# Side-chain substitutions in a nanobody designed against a Hahella monooxygenase

The target was an antibiotic biosynthesis monooxygenase from Hahella, possibly a single domain of the full protein. Its site comprised helical residues S67, P69, H72, A73, M75, A76, A79 and P80 and loop residues S68 and L82 to E86.

Target sequence: MIRIIIERYVDNSLEEHYETAAKRILQGAVQAPGFISGESLRDMQDSTHRVLLSTWATVQHWQQWHSSPQRHALMAELAPMLEREEKVTLLDHYD

Starting nanobody (VHH) sequence: EVQLVESGGGLVQAGGSLRLSCVASGITLGDGWKAWYRQPPGNERDWVATIEGGQPFSADSVKGRFTVSRDNAKNTLYLQMNSLEPEDTATYYCWDYRNRIWGQGTLVTVSS

Backbone model:
């Protein structure tokens, strides 16, 4: 199992539109092969800073979802709402 | 100065074709995520098509009719639009994800 951290910084005026778009992406990921769990988190000190944590069976499953036409279509709505590129961190378990 | 400039828009009859160009200056387009969006009159900006690493993606509404491509030698992004419908009437914008810049847009009007 691996963990994925995605960090985004959202335009202050678009938070509700962002939350709707981000929910659709997560709903798509839930149905993707190898998805185990995910949660959407907000930085308590910076409301524009959003963090998604997800758990996937393998790196290959996550890569298939990340590069999928479905994810690209959903991200195309969300990406212009961001003030910078999303940051994706891949983590494996340590002991 | 960094900018994207769209061209190739105009008036076309339904069923016709147009090719839009987006020329970059001050940056190299490269292999990163580049996209076309459109804004119909009185409506929000909608995604049309994306190219990333040579792999194209398109919205369901234009799938099979529109093709995005890139010519790195000319630092230009293209949108080939075939079988145009009145619903395709919009101002078309190119967008670069890494640099977060928009072009000024080119108007496409499709008449019945």
């Amino acid at each position: 199992m691996i963990r994925i951290i995605i960090e985004r910084y959202v335009d202050n005026s678009l938070e509700e539109h962002y939350e709707t778009a981000a929910k659709r992406i997560l709903q798509g990921a839930v149905q993707a092969p190898g998805f185990i769990s995910g949660e959407s988190l907000r930085d308590m000190q910076d409301s524009t800073h959003r963090v998604l944590l997800s758990t996937w069976a393998t790196v290959q499953h996550w890569q298939q979802w990340h590069s999928s036409p479905q994810r690209h279509a959903l991200m195309a709505e969300l990406a212009p709402m961001l003030e910078r590129e999303e940051k994706v961190t891949l983590l494996d378990h340590y002991d | 100065e960094v900018q994207l400039v769209e061209s190739g828009g105009g008036l076309v009859q339904a069923g016709g074709s147009l090719r839009l160009s987006c020329v970059a200056s001050g940056i190299t387009l490269g292999d990163g995520w580049k996209a076309w969006y459109r804004q119909p009159p009185g409506n929000e900006r909608d995604w049309v098509a994306t190219i990333e690493g040579g792999q194209p993606f398109s919205a369901d509404s234009v799938k099979g009719r529109f093709t995005v491509s890139r010519d790195n030698a000319k630092n230009t992004l293209y949108l080939q639009m075939n079988s145009l419908e009145p619903e395709d009437t919009a101002t078309y914008y190119c967008w670069d994800y890494r640099n977060r810049i928009w072009g000024q847009g080119t108007l496409v009007t499709v008449s019945s």

All structures and effects on binding described here were predicted by computation, not measured in the laboratory. Residues are numbered sequentially along each chain, not by an antibody scheme. Every substitution was made in the binder and compared with the template, meaning the best design at that point.

## Variant 1: Y97V

Binder Y97, in CDR3, lay against target A79 and E85 and hydrogen-bonded to the backbone of E86. Its replacement by valine ranked far worse, and no reliable binding geometry emerged. A short branched side chain probably could not span the distance between the target's helix and loop.

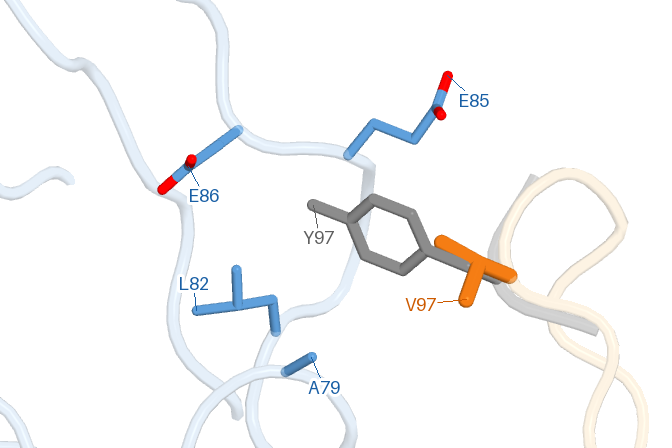
Y97V is overlaid on the template pose, with the old side chain in gray, the new one in orange and target A79, L82, E85 and E86 in blue. The close-ups each come from a single predicted structure, whose polar contacts are dashed; only those that persist from model to model count as bonds in the text.

## Variant 2: Y97K

Lysine offered length and a positive charge in place of the tyrosine beside target A79, E85 and E86. The calculation strongly disfavored it and could not place the binder with confidence. Any attraction to the glutamates apparently did not compensate for the missing ring.

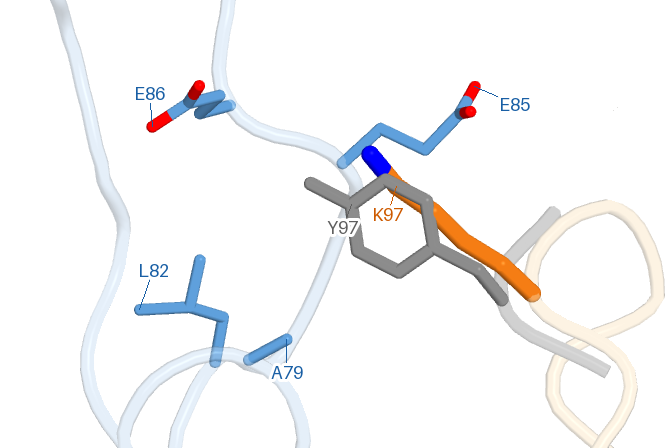
Y97K is superimposed on the template pose near target A79, L82, E85 and E86.

## Variant 3: E52Q

Binder E52, in CDR2, formed a hydrogen bond with target H72. Glutamine, similar in size but uncharged, was predicted to be highly deleterious. The pose became uncertain, suggesting that the carboxylate itself mattered in this template.

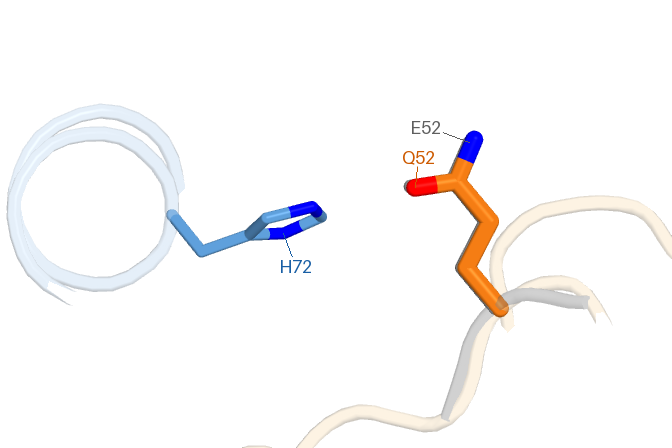
E52Q is overlaid on the template pose beside target H72.

## Variant 4: F57L

Binder F57, in CDR2, rested on target P69 and H72. Exchanging it for leucine was expected to hurt. L57 retained those contacts and reached A73, while binder R98 lost its packing against target E85. A flat ring may suit the proline and histidine rings better than an aliphatic group does.

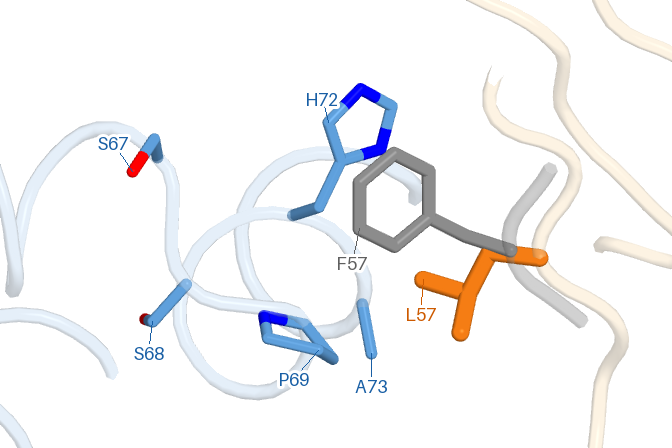
F57L is shown with target S67, S68, P69, H72 and A73.

## Variant 5: E52H

Histidine was introduced in place of the glutamate bonded to target H72. This variant ranked far worse and yielded no dependable pose. Like glutamine, histidine can form hydrogen bonds but lacks a negative charge, the likely shared defect.

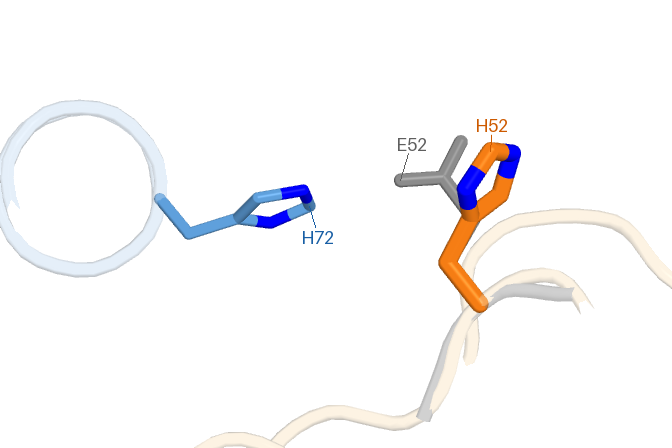
E52H is superimposed on the template pose next to target H72.

## Variant 6: F57V

The phenylalanine covering target P69 and H72 was shortened to valine. The substitution was strongly disfavored, and the binder's placement was unresolved. Valine fared worse than leucine, perhaps because it gave up reach as well as aromaticity.

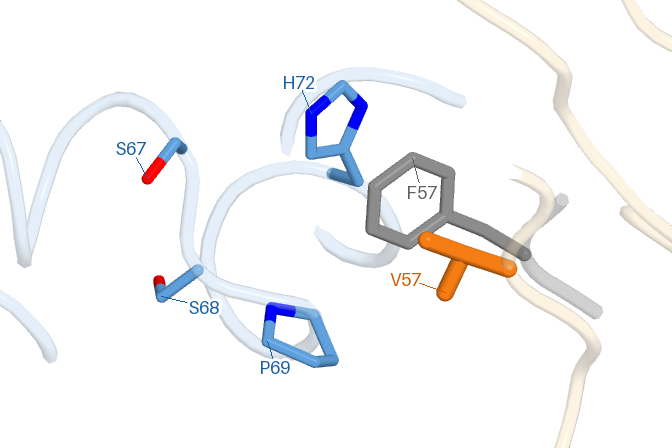
F57V is shown with target S67, S68, P69 and H72.

## Variant 7: R98Y

Binder R98, in CDR3, lay along target E85 and formed a salt bridge with it. Tyrosine here was predicted to be deleterious. Y98 still touched E85 but could not pair with its charge, which plausibly explained the decline.

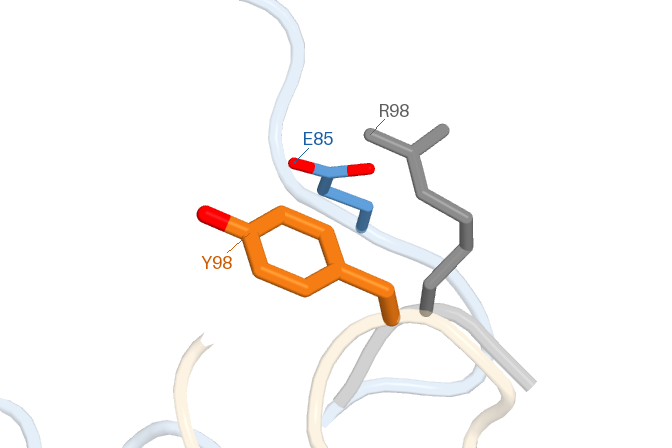
R98Y is shown beside target E85.

## Variant 8: Y97Q

Glutamine preserved hydrogen-bonding capacity at the position contacting target A79, E85 and the E86 backbone. It was expected to hurt greatly, and no trustworthy complex was obtained. A flexible polar group seemed a poor stand-in for tyrosine's broad, rigid surface.

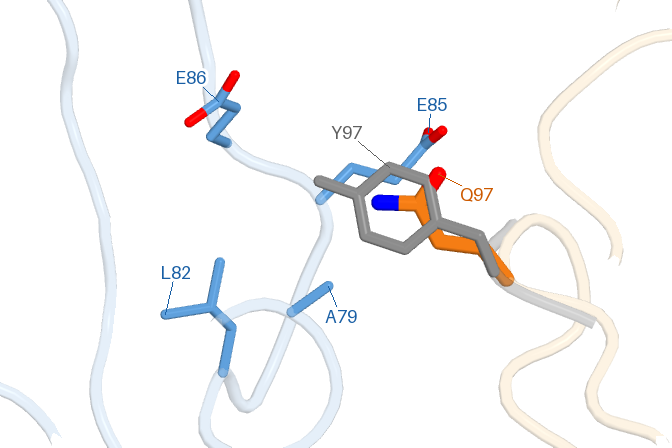
Y97Q is overlaid on the template pose near target A79, L82, E85 and E86.

## Variant 9: P56T

Binder P56, adjacent to F57 in CDR2, had no persistent contact with the target. Threonine at this position ranked better, and P56T was carried forward in the new template. T56 likewise made no lasting contact, so the interface offered no direct explanation. Removing proline's backbone constraint may have let CDR2 settle more favorably.

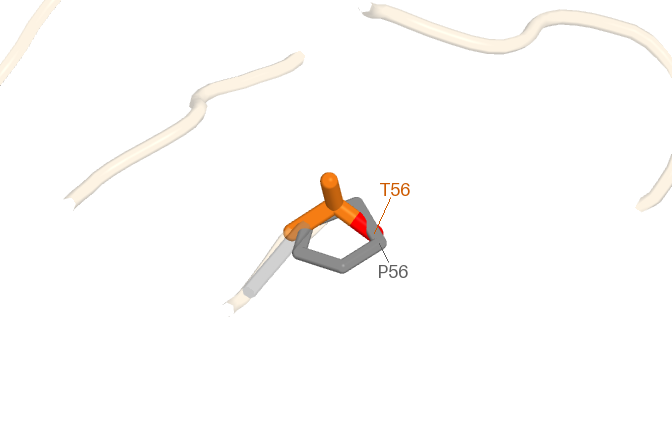
P56T is shown, with no target residue near enough to be drawn.

## Variant 10: G32Y

Binder G32, in CDR1, preceded the interface residue W33 but did not consistently touch the target. Tyrosine in its place was predicted to be highly deleterious and left the pose undetermined. The ring may have crowded its surroundings, or the loop may have needed glycine's backbone freedom.

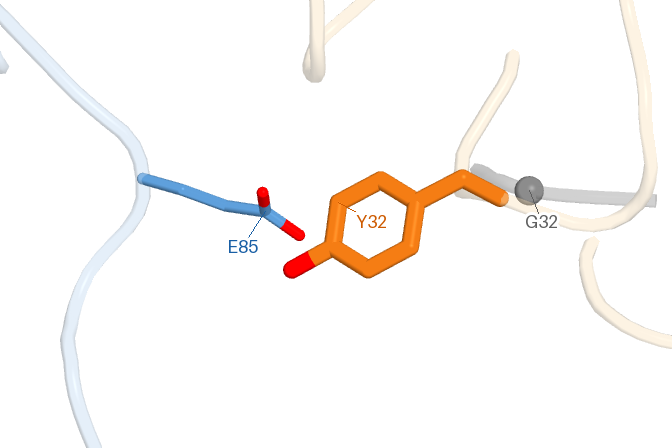
G32Y is superimposed on the template pose near target E85.

## Variant 11: F57L

With T56 present, leucine again replaced the phenylalanine on target P69 and H72. It ranked far worse, a larger penalty than before, and this time gave no reliable pose. The preference for a ring thus persisted after the neighboring proline was removed.

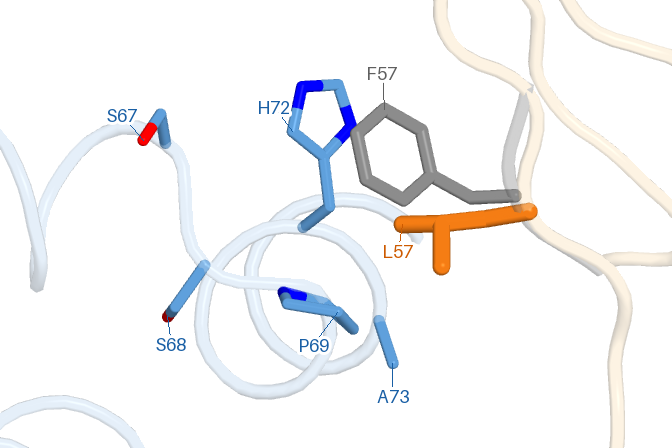
F57L in the P56T template is shown with target S67, S68, P69, H72 and A73.

## Variant 12: Y97Q

Glutamine was retested in the P56T template, where Y97 still engaged target A79, E85 and E86. The calculation strongly disfavored it, and the binding mode was again uncertain. The CDR2 change evidently did not relieve the dependence on tyrosine.

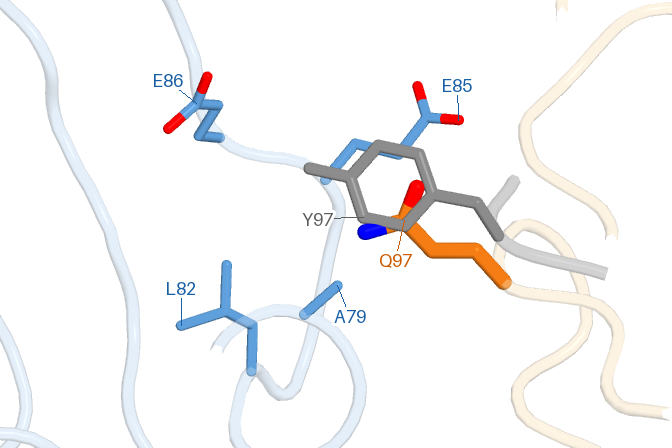
Y97Q in the P56T template is shown with target A79, L82, E85 and E86.

## Variant 13: R100V

Binder R100, in CDR3, hydrogen-bonded to the backbones of target A79 and L82 and lay against L82, E83 and R84. Substituting valine was expected to hurt greatly, and no well-defined complex resulted. Valine's side chain cannot donate hydrogen bonds, and this template may have relied on them to secure the target loop.

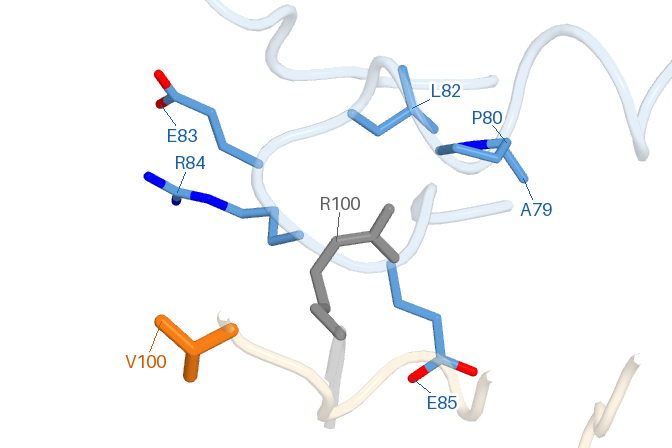
R100V is overlaid on the template pose near target A79, P80, L82, E83, R84 and E85.

## Variant 14: Y97N

Asparagine put a short amide where tyrosine had met target A79, E85 and the E86 backbone. The variant ranked worse, though less severely than the other replacements at this position. N97 only grazed A79 and E85 and lacked the E86 bond. Binder W33, W95 and R100 also lost contact with target M75, A79 and E83, respectively, suggesting that Y97 helped seat the wider interface.

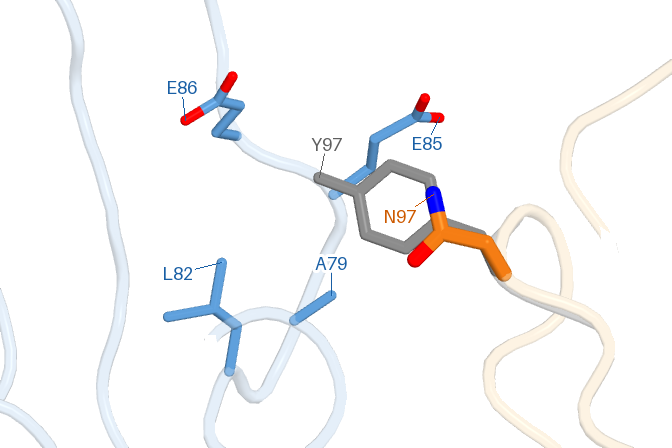
Y97N is shown with target A79, L82, E85 and E86.

## Variant 15: T50S

Binder T50, in CDR2, made only marginal contact with target H72. Serine, which keeps the hydroxyl but lacks the methyl group, was predicted to be highly beneficial, and the template thereafter carried both T50S and P56T.

S50 lay against H72 and hydrogen-bonded to it. Binder W33 gained a hydrogen bond to H72 and contact with target A76, while binder framework residue W47 also closed onto H72. The methyl group had probably obstructed a snug fit around the histidine.

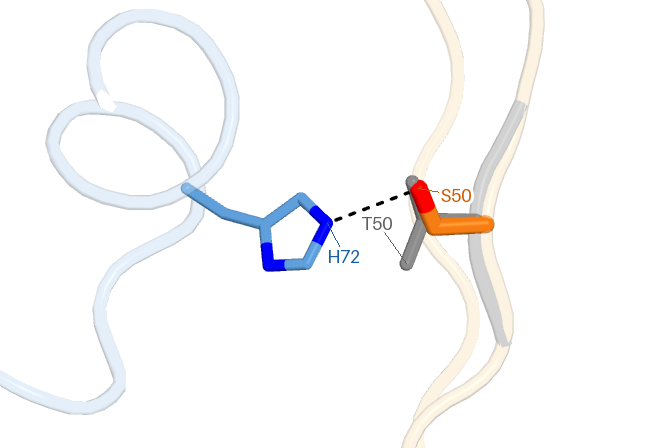
T50S is shown beside target H72.

## Variant 16: W33F

Binder W33, in CDR1, now hydrogen-bonded to target H72 and covered H72, M75, A76 and A79. Changing it to phenylalanine ranked far worse. F33 touched only H72 and A76 and formed no hydrogen bond, while binder W47 and S50 lost their packing against H72. Both the breadth of the indole and its NH donor likely supported this cluster.

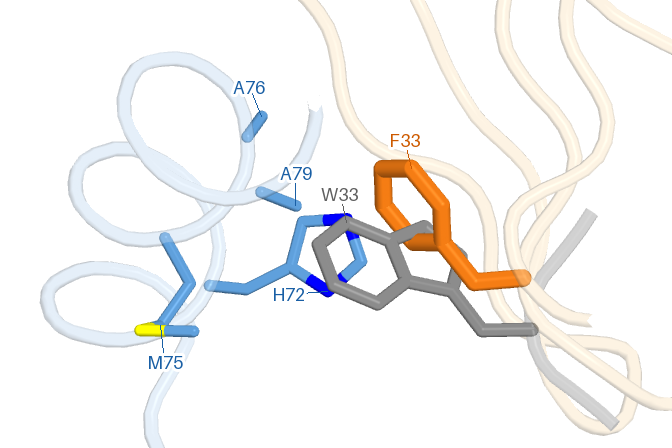
W33F is shown with target H72, M75, A76 and A79.

## Variant 17: F57M

Methionine supplied a flexible hydrophobic chain in place of the ring on target P69 and H72. The calculation disfavored it, although M57 contacted the same residues. Together with the leucine and valine results, this suggested that shape mattered beyond hydrophobicity alone.

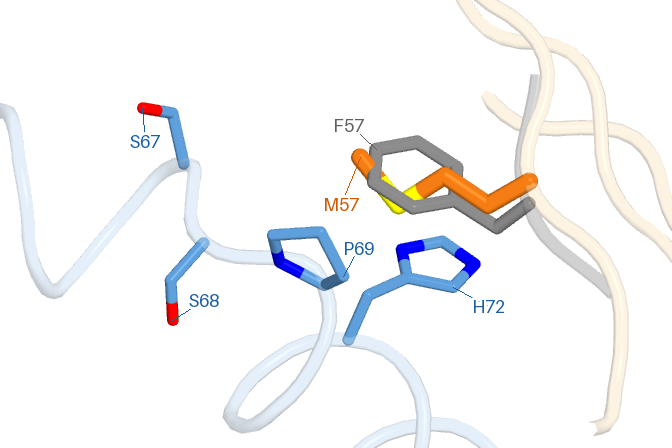
F57M is shown with target S67, S68, P69 and H72.

## Variant 18: Y97K

Lysine was revisited in the template containing S50, where Y97 retained its contacts with target A79, E85 and E86. It was again predicted to be highly deleterious, with no credible pose. The closer fit at H72 apparently could not offset losing the tyrosine.

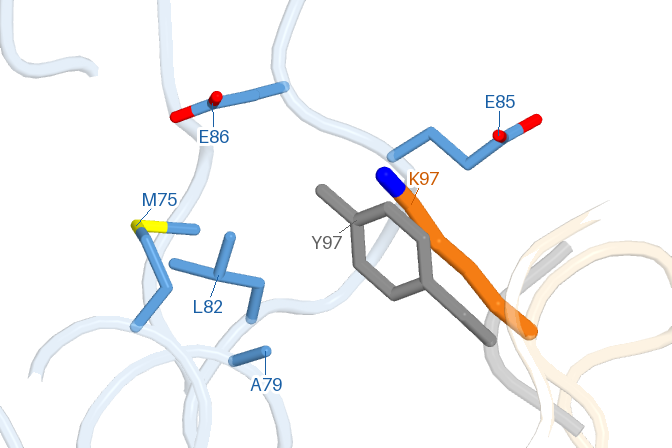
Y97K is superimposed on the template pose near target M75, A79, L82, E85 and E86.

## Variant 19: R100V

Valine again replaced the arginine that bonded to the backbones of target A79 and L82 and touched L82, E83 and R84. This time it was predicted to be neutral, and the template was retained. V100 contacted E83 and R84 without either hydrogen bond. Because only T50S distinguished this background from the earlier test, the improved H72 cluster may have made those bonds dispensable.

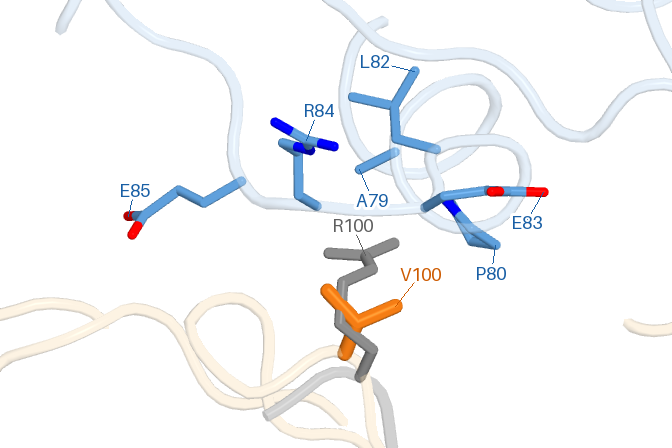
R100V in the template containing S50 is shown with target A79, P80, L82, E83, R84 and E85.

## Final design

The best design combined T50S and P56T. It ranked far better than the starting nanobody, and its interface was predicted with confidence.

Final sequence: EVQLVESGGGLVQAGGSLRLSCVASGITLGDGWKAWYRQPPGNERDWVASIEGGQTFSADSVKGRFTVSRDNAKNTLYLQMNSLEPEDTATYYCWDYRNRIWGQGTLVTVSS

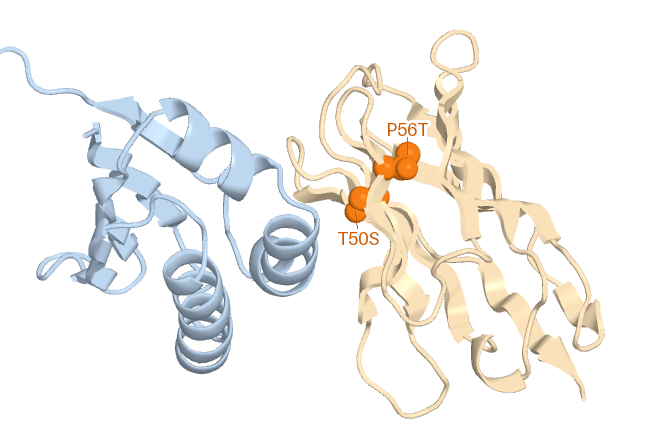
The final complex is shown with the target in pale blue, the binder in pale orange and the side chains that differ from the start as orange spheres.

## What the predictions favored at this site

The predictions favored close enclosure of target H72 by a small hydroxyl side chain at binder position 50, tryptophan at 33 and an aromatic ring at 57, which also covered target P69. At the other end of the site, they favored tyrosine at 97, linking target A79 to E85 and the E86 backbone. Binder Y37, W47, W95 and W102 supplied further aromatic contacts across target A73, A76, A79 and P80, but were never varied. Away from direct contact, threonine was preferred to proline at 56.

Charged residues required more qualified conclusions. Binder E52 and R98 were preferred to their replacements in the starting design, yet the E52 hydrogen bond and R98 salt bridge were not among the final contacts. Binder R100 was important before T50S but replaceable by valine afterward, so its value depended on the template.

The calculations argued against threonine's extra methyl at 50, a smaller ring at 33, a bulky residue at 32, and every nonaromatic replacement tested at 57 and 97.